# Side-chain replacements in a minibinder against a TetR/AcrR regulator

The target, a TetR/AcrR family transcriptional regulator from Acidobacteriota: MVRTKERVAESSSEARDRLTEILDAAAELFYKQGYHATTVQDVADQVGMLKGSLYYYIKSKEDLLYATLEQVITRGDDYLVHKLAGSENPVDKLRLAMEAEIEYIIQNQVTVGLFLHEFHVLSSQRRRRILAKMRQFENRIVAIIEEGQAAGQFIDVNPRLAVYGILGMCNWIYRWYRRSRGMSLDEIKSVFTRIVLEGMVKA

The starting minibinder: SMSIDELVELMKDKFGLDDSGESVVKFQLELMVSSFGDDGDAVKEFKSEVEKLIRKSKGKSEAGVFFFFLYFFYFLRKH

Predicted complex (target, then binder):
Amino acid sequence: MVRTKERVAESSSEARDRLTEILDAAAELFYKQGYHATTVQDVADQVGMLKGSLYYYIKSKEDLLYATLEQVITRGDDYLVHKLAGSENPVDKLRLAMEAEIEYIIQNQVTVGLFLHEFHVLSSQRRRRILAKMRQFENRIVAIIEEGQAAGQFIDVNPRLAVYGILGMCNWIYRWYRRSRGMSLDEIKSVFTRIVLEGMVKA
Amino acid sequence: SMSIDELVELMKDKFGLDDSGESVVKFQLELMVSSFGDDGDAVKEFKSEVEKLIRKSKGKSEAGVFFFFLYFFYFLRKH
């Protein structure tokens, strides 16, 4: 058999699964210990790989961080797309988009927290790439608002600024939810979606 | 108009943020500003509105950040 590094390189499905395992382990370690205190060796130990084999998948510790943050965005975007499947009404789509964001934040606190705390560690160029990917996610929600506006269902406001207000409120859940006294996911979704929809929907 | 760092410091002082809260706010403001690309006038106007909203916010504690975004959202509703 080829060496573990070469064997993994020869199977794209196995290589993708292995990369996901590495990124999840890295995210957990970066979150628990901080980016600067975590070594590539720590990640290798966690996934049961030789350090040299790990370098087949990543070029550096910063590359590893970048890939973990990119994965957070990709998974969040995939979750939104999944949540919206089968929906056609812009008002329902906006409610589902908010629910998806709230659910994602609460159910993925480690990776979301890593993203929020360690984003600024990246080089300027990599930060701009991350922001560009975030804009693609945001554009889906902007499009929902624009669709509802064209149908006469939503008020006439700048849709991108509305999205930033909405996401600002949702993202802040990360900060206080871990400190909450038992407020349920359903209660949070109900209160937040009601506030936003009552503000957005034309009378 | 204030820089992003100055706005973050203003929010930090206003709402009593720790380092974690500061990181969340800074990310969110950077994201918002980045949406204007190279349009310097739009960036200035946005930052001026953000400064006004921070100063008008009722909360003097970390919980005030939620109400800052809620207030920001309702401000947009009227315009």

The site is a largely helical, hydrophobic surface. Binder helix 2 lies along the target's Phe115 to His120, Met134 and Tyr164, while helix 4 covers the stretch from Leu161 to Trp172 and reaches Phe192 to Met200. Throughout, residues numbered above 100 are the target's, and the rest are the binder's.

Every structure and binding effect described here is computed, not measured. Each round alters the current lead, initially the starting design, and is judged against it.

## What comes of methionine 32 to isoleucine, leucine 70 to phenylalanine and phenylalanine 72 to leucine?

Met32 rests on Tyr164, Leu70 on Met169 and Phe72 on Gly165. Together, these replacements are predicted to destabilize the complex, so the starting design stays. No reliable binding arrangement emerges. All three remain hydrophobic, which suggests that shape matters here too.

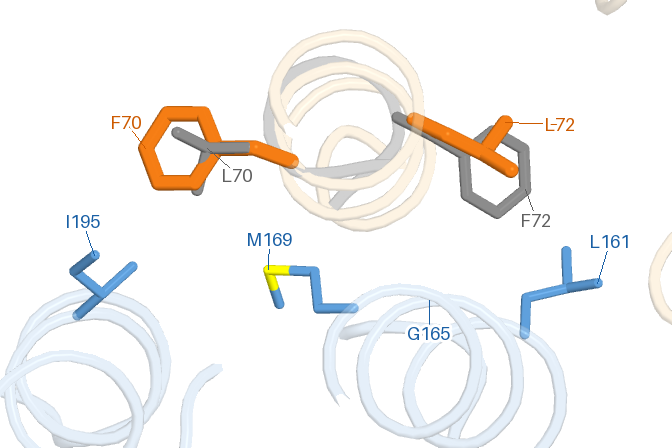
Leucine 70 to phenylalanine and phenylalanine 72 to leucine near Leu161, Gly165 and Met169, with old side chains gray, new ones orange and target residues blue. These views use one predicted model apiece and draw its polar contacts as dashes; a bond that most other predictions lack is treated as absent in the text.

## How do serine 34 to glycine and phenylalanine 36 to glutamine fare?

Ser34 forms a backbone hydrogen bond with Arg135, and Phe36 grazes Leu161. Predicted stability is essentially unchanged, and neither replacement is kept. Gly34 has no lasting contact and Gln36 still only brushes Leu161, so both positions seem peripheral in this design.

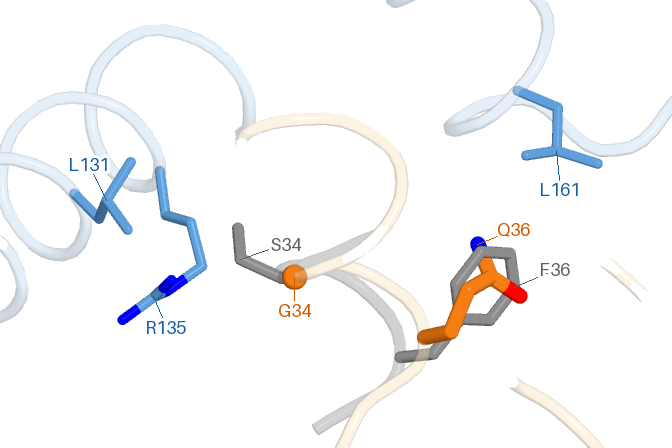
Serine 34 to glycine and phenylalanine 36 to glutamine, with Leu131, Arg135 and Leu161.

## What about glutamine 28 to alanine, leucine 31 to alanine and phenylalanine 72 to leucine?

Gln28 lies on Gly168 and hydrogen-bonds to Asn171, Leu31 meets Met134, Glu138 and Tyr164, and Phe72 covers Gly165. The variant is expected to be a much weaker binder and is dropped. Its placement is uncertain, but shrinking three interface side chains plausibly leaves gaps.

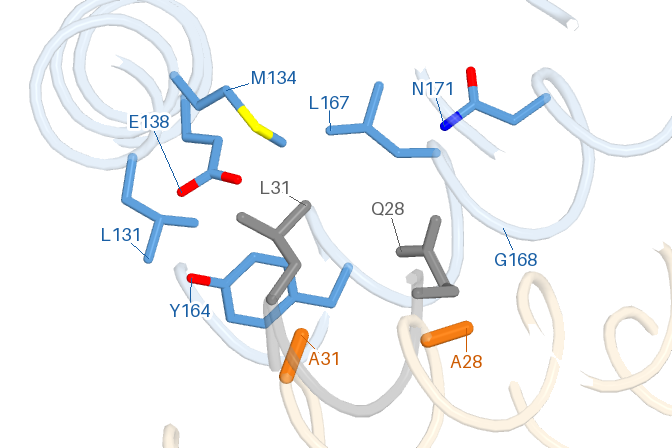
Glutamine 28 to alanine and leucine 31 to alanine, with Met134, Tyr164 and Asn171.

## What follows from phenylalanine 46 to serine and phenylalanine 66 to isoleucine?

Phe46, in helix 3, skims Leu161, while Phe66 sits against Met169 and Phe192. The pair is predicted to destabilize the complex greatly and is discarded. With no dependable model, the cause is open: lost aromatic packing at 66, a loosened binder core at 46, or both.

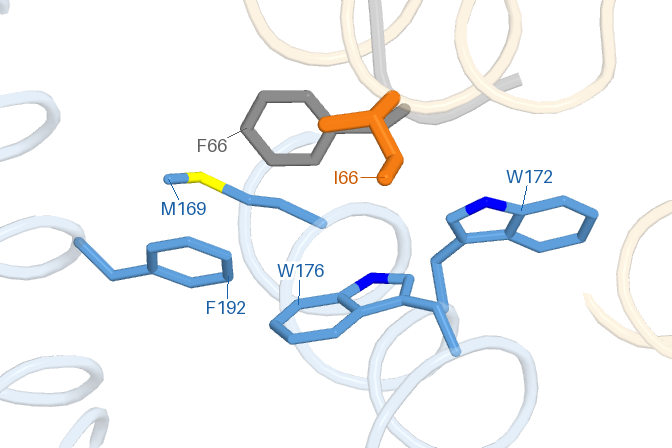
Phenylalanine 66 to isoleucine, with Met169, Trp172 and Phe192.

## How do aspartate 18 to phenylalanine and valine 25 to alanine play out?

Asp18, in a loop, makes a salt bridge with Arg175, and Val25 lightly touches Trp172. A far weaker binder is expected, and the current lead stands. The variant cannot be placed with confidence, though an uncharged phenylalanine necessarily gives up the salt bridge.

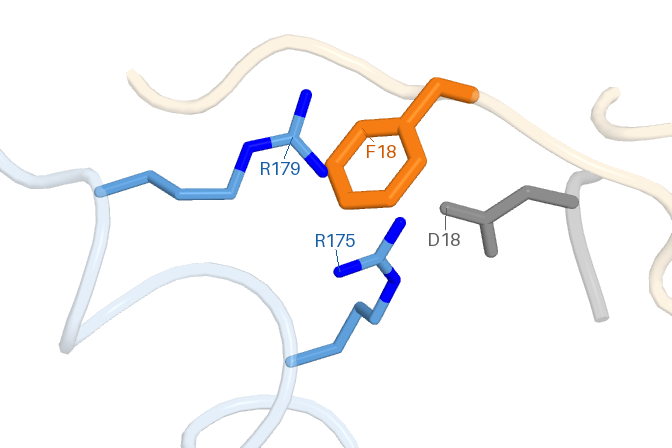
Aspartate 18 to phenylalanine near Arg175 and Arg179, with the variant laid onto the earlier design's pose.

## What happens with glutamate 30, leucine 31 and valine 65 each changed to phenylalanine?

Glu30 just reaches Phe119, Leu31 lies against Met134, Glu138 and Tyr164, and Val65 leans on Trp172. These replacements are predicted to destabilize the complex severely and are not retained. No convincing arrangement is found, perhaps because the added rings crowd the interface.

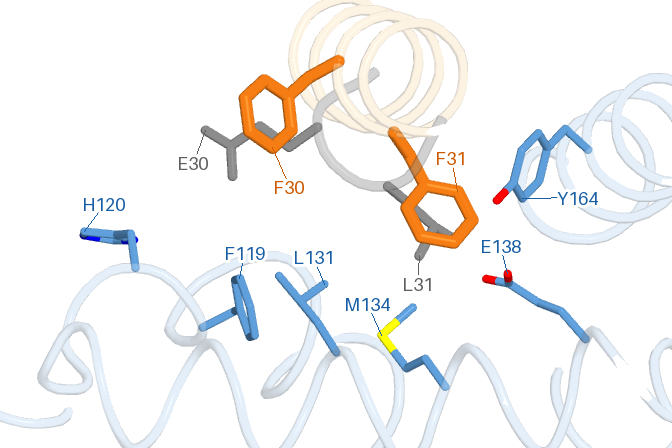
Glutamate 30 to phenylalanine and leucine 31 to phenylalanine, with Phe119, Met134 and Tyr164.

## What does serine 35 to valine do?

Ser35, in helix 2, touches Arg160 and Tyr164. This single replacement is predicted to stabilize the complex greatly, and the variant becomes the current lead. Val35 nestles against Leu161 and Tyr164, where methyl groups probably suit the nonpolar surroundings better than a hydroxyl does.

Other contacts shift too. Ser20 switches its hydrogen bond from His117 to Arg175, Phe69 gains Gly165, Ser23 leaves His117, and Gln28 loses its bond to Asn171.

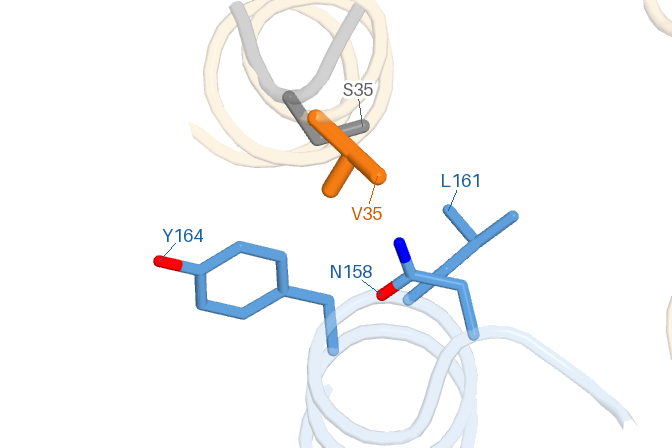
Serine 35 to valine beside Leu161 and Tyr164, with the old binder laid onto the new pose.

## What comes of phenylalanine 72 to methionine and arginine 77 to glutamine?

Phe72 now covers Leu161 and Gly165, and Arg77 hydrogen-bonds to the backbone of Gly199. The result is expected to be a much weaker binder and is set aside. Met72 makes no consistent contact, and Gln77 rests on Ile155, Val157 and Gly199 without the hydrogen bond. Tyr74 gains a bond to the Ile195 backbone, but this apparently cannot offset the losses.

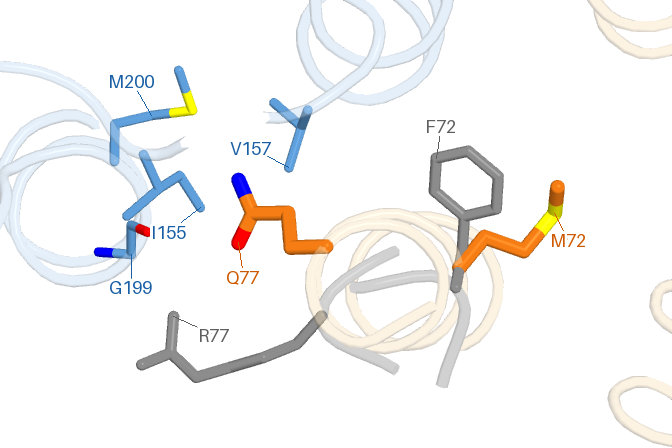
Phenylalanine 72 to methionine and arginine 77 to glutamine, with Ile155, Val157 and Gly199 and the old binder laid onto the new pose.

## How do glycine 21 to alanine and serine 57 to isoleucine fare?

Gly21, in helix 2, grazes Trp172 and Arg175, while Ser57, in a loop, has no regular target contact. This round is expected to give a stronger binder, and both replacements carry forward. Ala21 settles on Trp172, whereas Ile57 stays off the target. Alanine's methyl group may add packing and steady the helix, though the two effects are not separated.

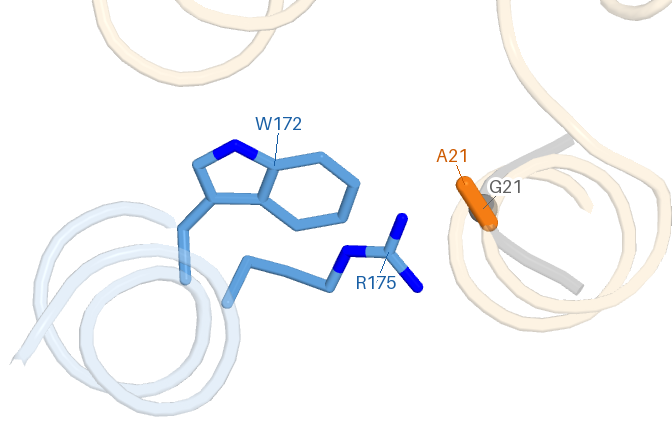
Glycine 21 to alanine, with Trp172 and Arg175.

## What about glycine 16 to asparagine, glutamine 28 to histidine and serine 61 to asparagine?

Loop residues Gly16 and Ser61 make no lasting target contact, and Gln28 now only brushes Gly168 and Asn171. The trio is predicted to stabilize the complex substantially, and all three join the current lead.

His28 fits against Gly168 and Asn171 and hydrogen-bonds to the latter, while neither new asparagine engages the target. Nearby, Ser23 meets His117, Lys26 meets His120 and Phe27 gains Phe115. A flat, polar ring may suit this spot, but histidine is never tested alone.

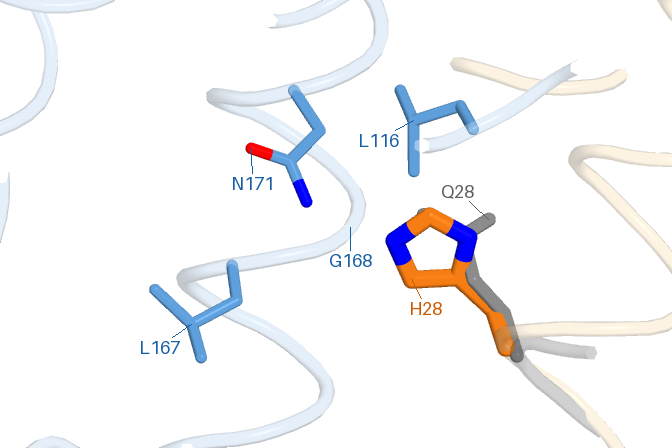
Glutamine 28 to histidine, with Leu116, Gly168 and Asn171.

## What follows from phenylalanine 66 to tyrosine, phenylalanine 73 to tyrosine and tyrosine 74 to histidine?

Phe66 touches Met169 and Phe192. Phe73 sits among Ala162, Ile166, Met169, Val196, Gly199 and Met200, and Tyr74 hydrogen-bonds to the backbone of Ile195 and Gly199. A far weaker binder is expected, so none is kept. Tyr66 preserves its contacts, but Tyr73 and His74 both disengage. The greasy pocket at 73 may resist a hydroxyl, and histidine may be too short to reach the backbone.

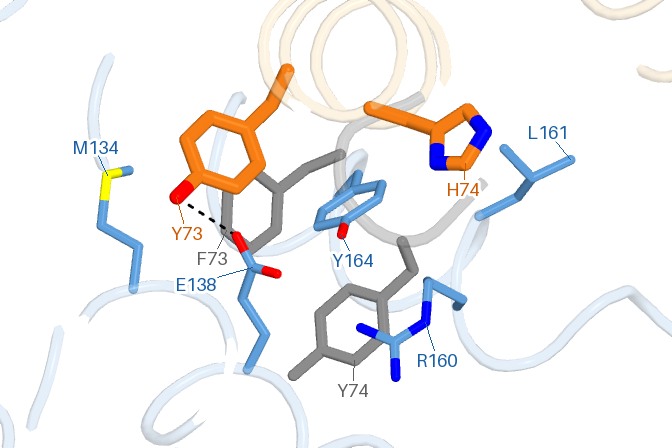
Phenylalanine 73 to tyrosine and tyrosine 74 to histidine, with Met134, Leu161 and Tyr164 and the old binder laid onto the new pose.

## What happens with histidine 28 to glutamate, leucine 31 to glutamine and phenylalanine 72 to leucine?

His28 bonds to Asn171, Leu31 bridges Met134 and Tyr164, and Phe72 lies over Leu161 and Gly165. The combination is predicted to destabilize the complex sharply and is dropped. Glu28 loses the hydrogen bond, Gln31 keeps only Tyr164, and Leu72 falls out of contact. Any of these losses could contribute.

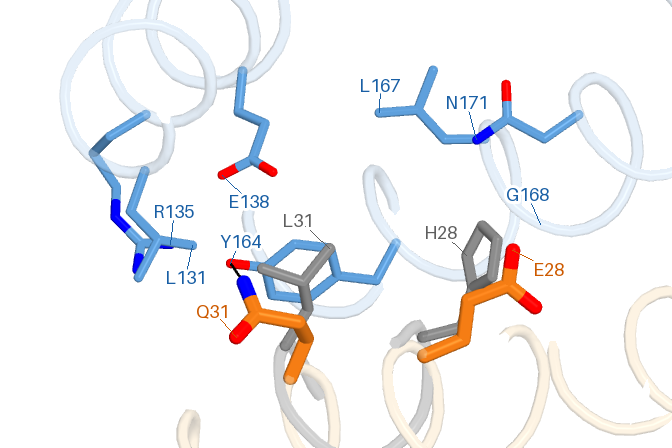
Histidine 28 to glutamate and leucine 31 to glutamine, with Tyr164, Gly168 and Asn171.

## What does lysine 26 to proline do?

Lys26, within helix 2, leans on His120. The variant is expected to be a much weaker binder, leaving the current lead in place. No trustworthy complex emerges. Proline lacks the backbone amide hydrogen that a helix relies on, so it likely distorts this binding helix.

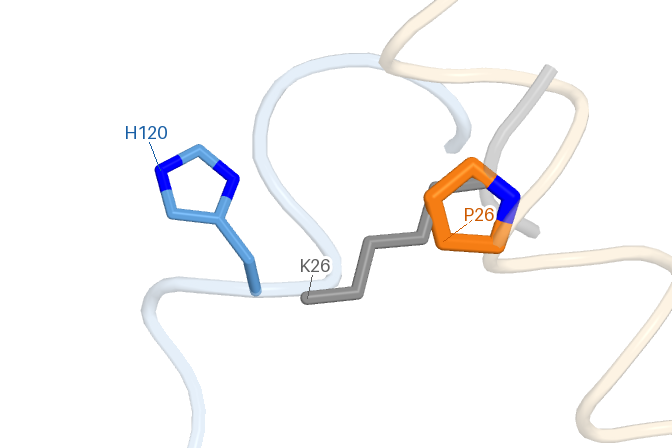
Lysine 26 to proline, with His120.

## How do leucine 31 to isoleucine and leucine 76 to tryptophan play out?

Leu31 contacts Met134 and Tyr164, and Leu76 tucks against Val157, Leu161 and Ala162. The pair is predicted to destabilize the complex heavily and is discarded. The binder's position is unresolved. Isoleucine may not reproduce leucine's fit, and tryptophan may be too bulky.

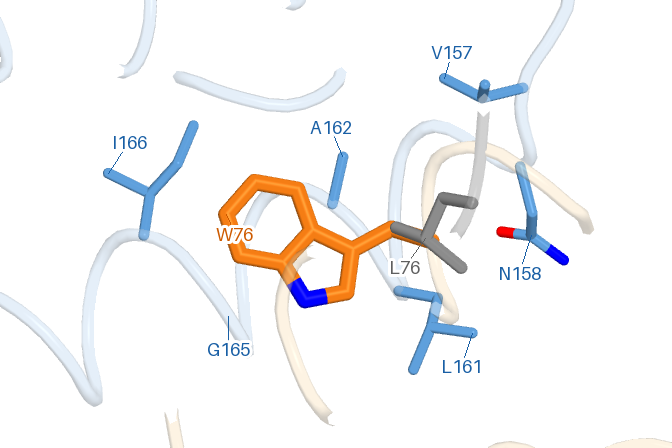
Leucine 76 to tryptophan, with Val157, Leu161 and Ala162.

## What comes of phenylalanine 66 to isoleucine, phenylalanine 69 to leucine and leucine 76 to methionine?

Phe66 rests on Met169 and Phe192, Phe69 on Gly168 and Met169, and Leu76 on Val157, Leu161 and Ala162. This variant is expected to be a far weaker binder and is not adopted. It has no reliable placement, but removing two rings plausibly erodes helix 4's broad packing face.

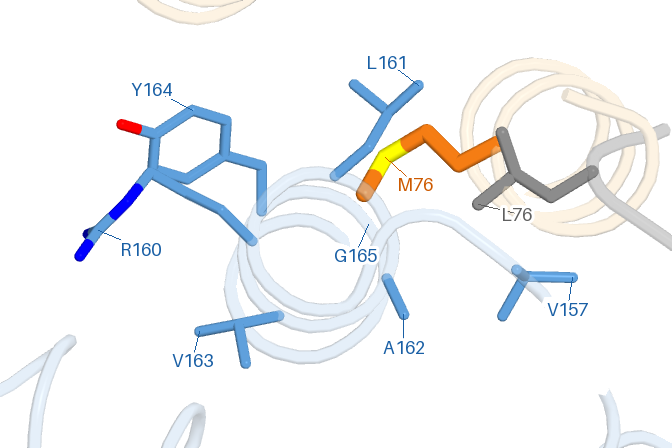
Leucine 76 to methionine, with Val157, Leu161 and Ala162.

## What about phenylalanine 72 to threonine and phenylalanine 73 to tryptophan?

Phe72 covers Leu161 and Gly165, and Phe73 fills the pocket stretching from Ala162 and Ile166 to Met200. These replacements are predicted to destabilize the complex greatly, and the current lead holds. Thr72 only skims Gly165. Trp73 keeps Val196, Gly199 and Met200 but loses Ala162, Ile166 and Met169, suggesting that the larger ring cannot seat fully.

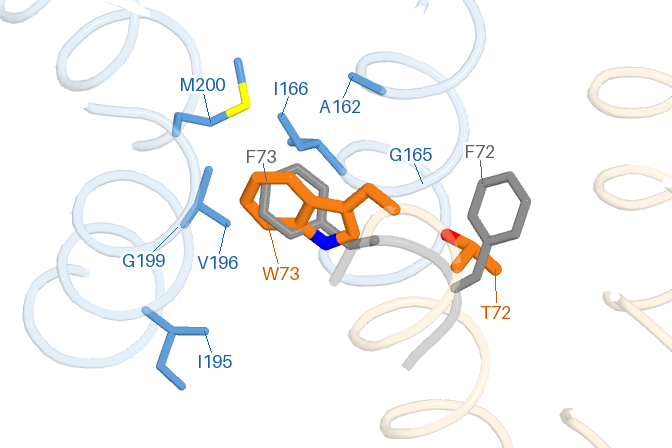
Phenylalanine 72 to threonine and phenylalanine 73 to tryptophan, with Gly165, Ile166, Val196 and Met200.

## Which design comes out ahead?

The best design carries Asn16, Ala21, His28, Val35, Ile57 and Asn61. It has a confidently modelled interface and is expected to be a much stronger binder than the start.

Its sequence: SMSIDELVELMKDKFNLDDSAESVVKFHLELMVSVFGDDGDAVKEFKSEVEKLIRKIKGKNEAGVFFFFLYFFYFLRKH

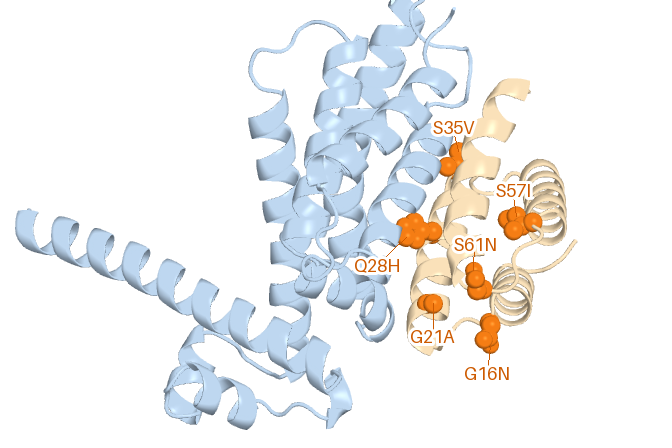
The final complex, with the target pale blue, the binder pale orange and side chains that differ from the start as orange spheres.

## What does this target want from a binder?

The predictions favor two intact helices with closely fitted hydrophobic faces. On helix 2, the clearest evidence is for a small nonpolar valine at 35, against Leu161 and Tyr164. The favored design also has alanine at 21 and valine at 24 on Trp172, phenylalanine at 27 by Phe115 and Phe119, histidine at 28 bonding to Asn171, and leucine at 31 against Met134 and Tyr164.

On helix 4, they favor phenylalanines at 66, 69, 72 and 73 and leucine at 76. The rings at 69 and 72 lie over Gly168 and Gly165, whose lack of side chains probably makes room for them. Around the edge, Asp18 and Glu62 pair with Arg175, while Tyr74 and Arg77 hydrogen-bond to the target backbone at Gly199.

The predictions argue against proline within helix 2, trading helix 4's rings for nonaromatic side chains, adding bulk or a hydroxyl at 73, and replacing Leu31 or Leu76 even conservatively. Apart from the proline, these warnings come from combined replacements, so each position's share remains uncertain.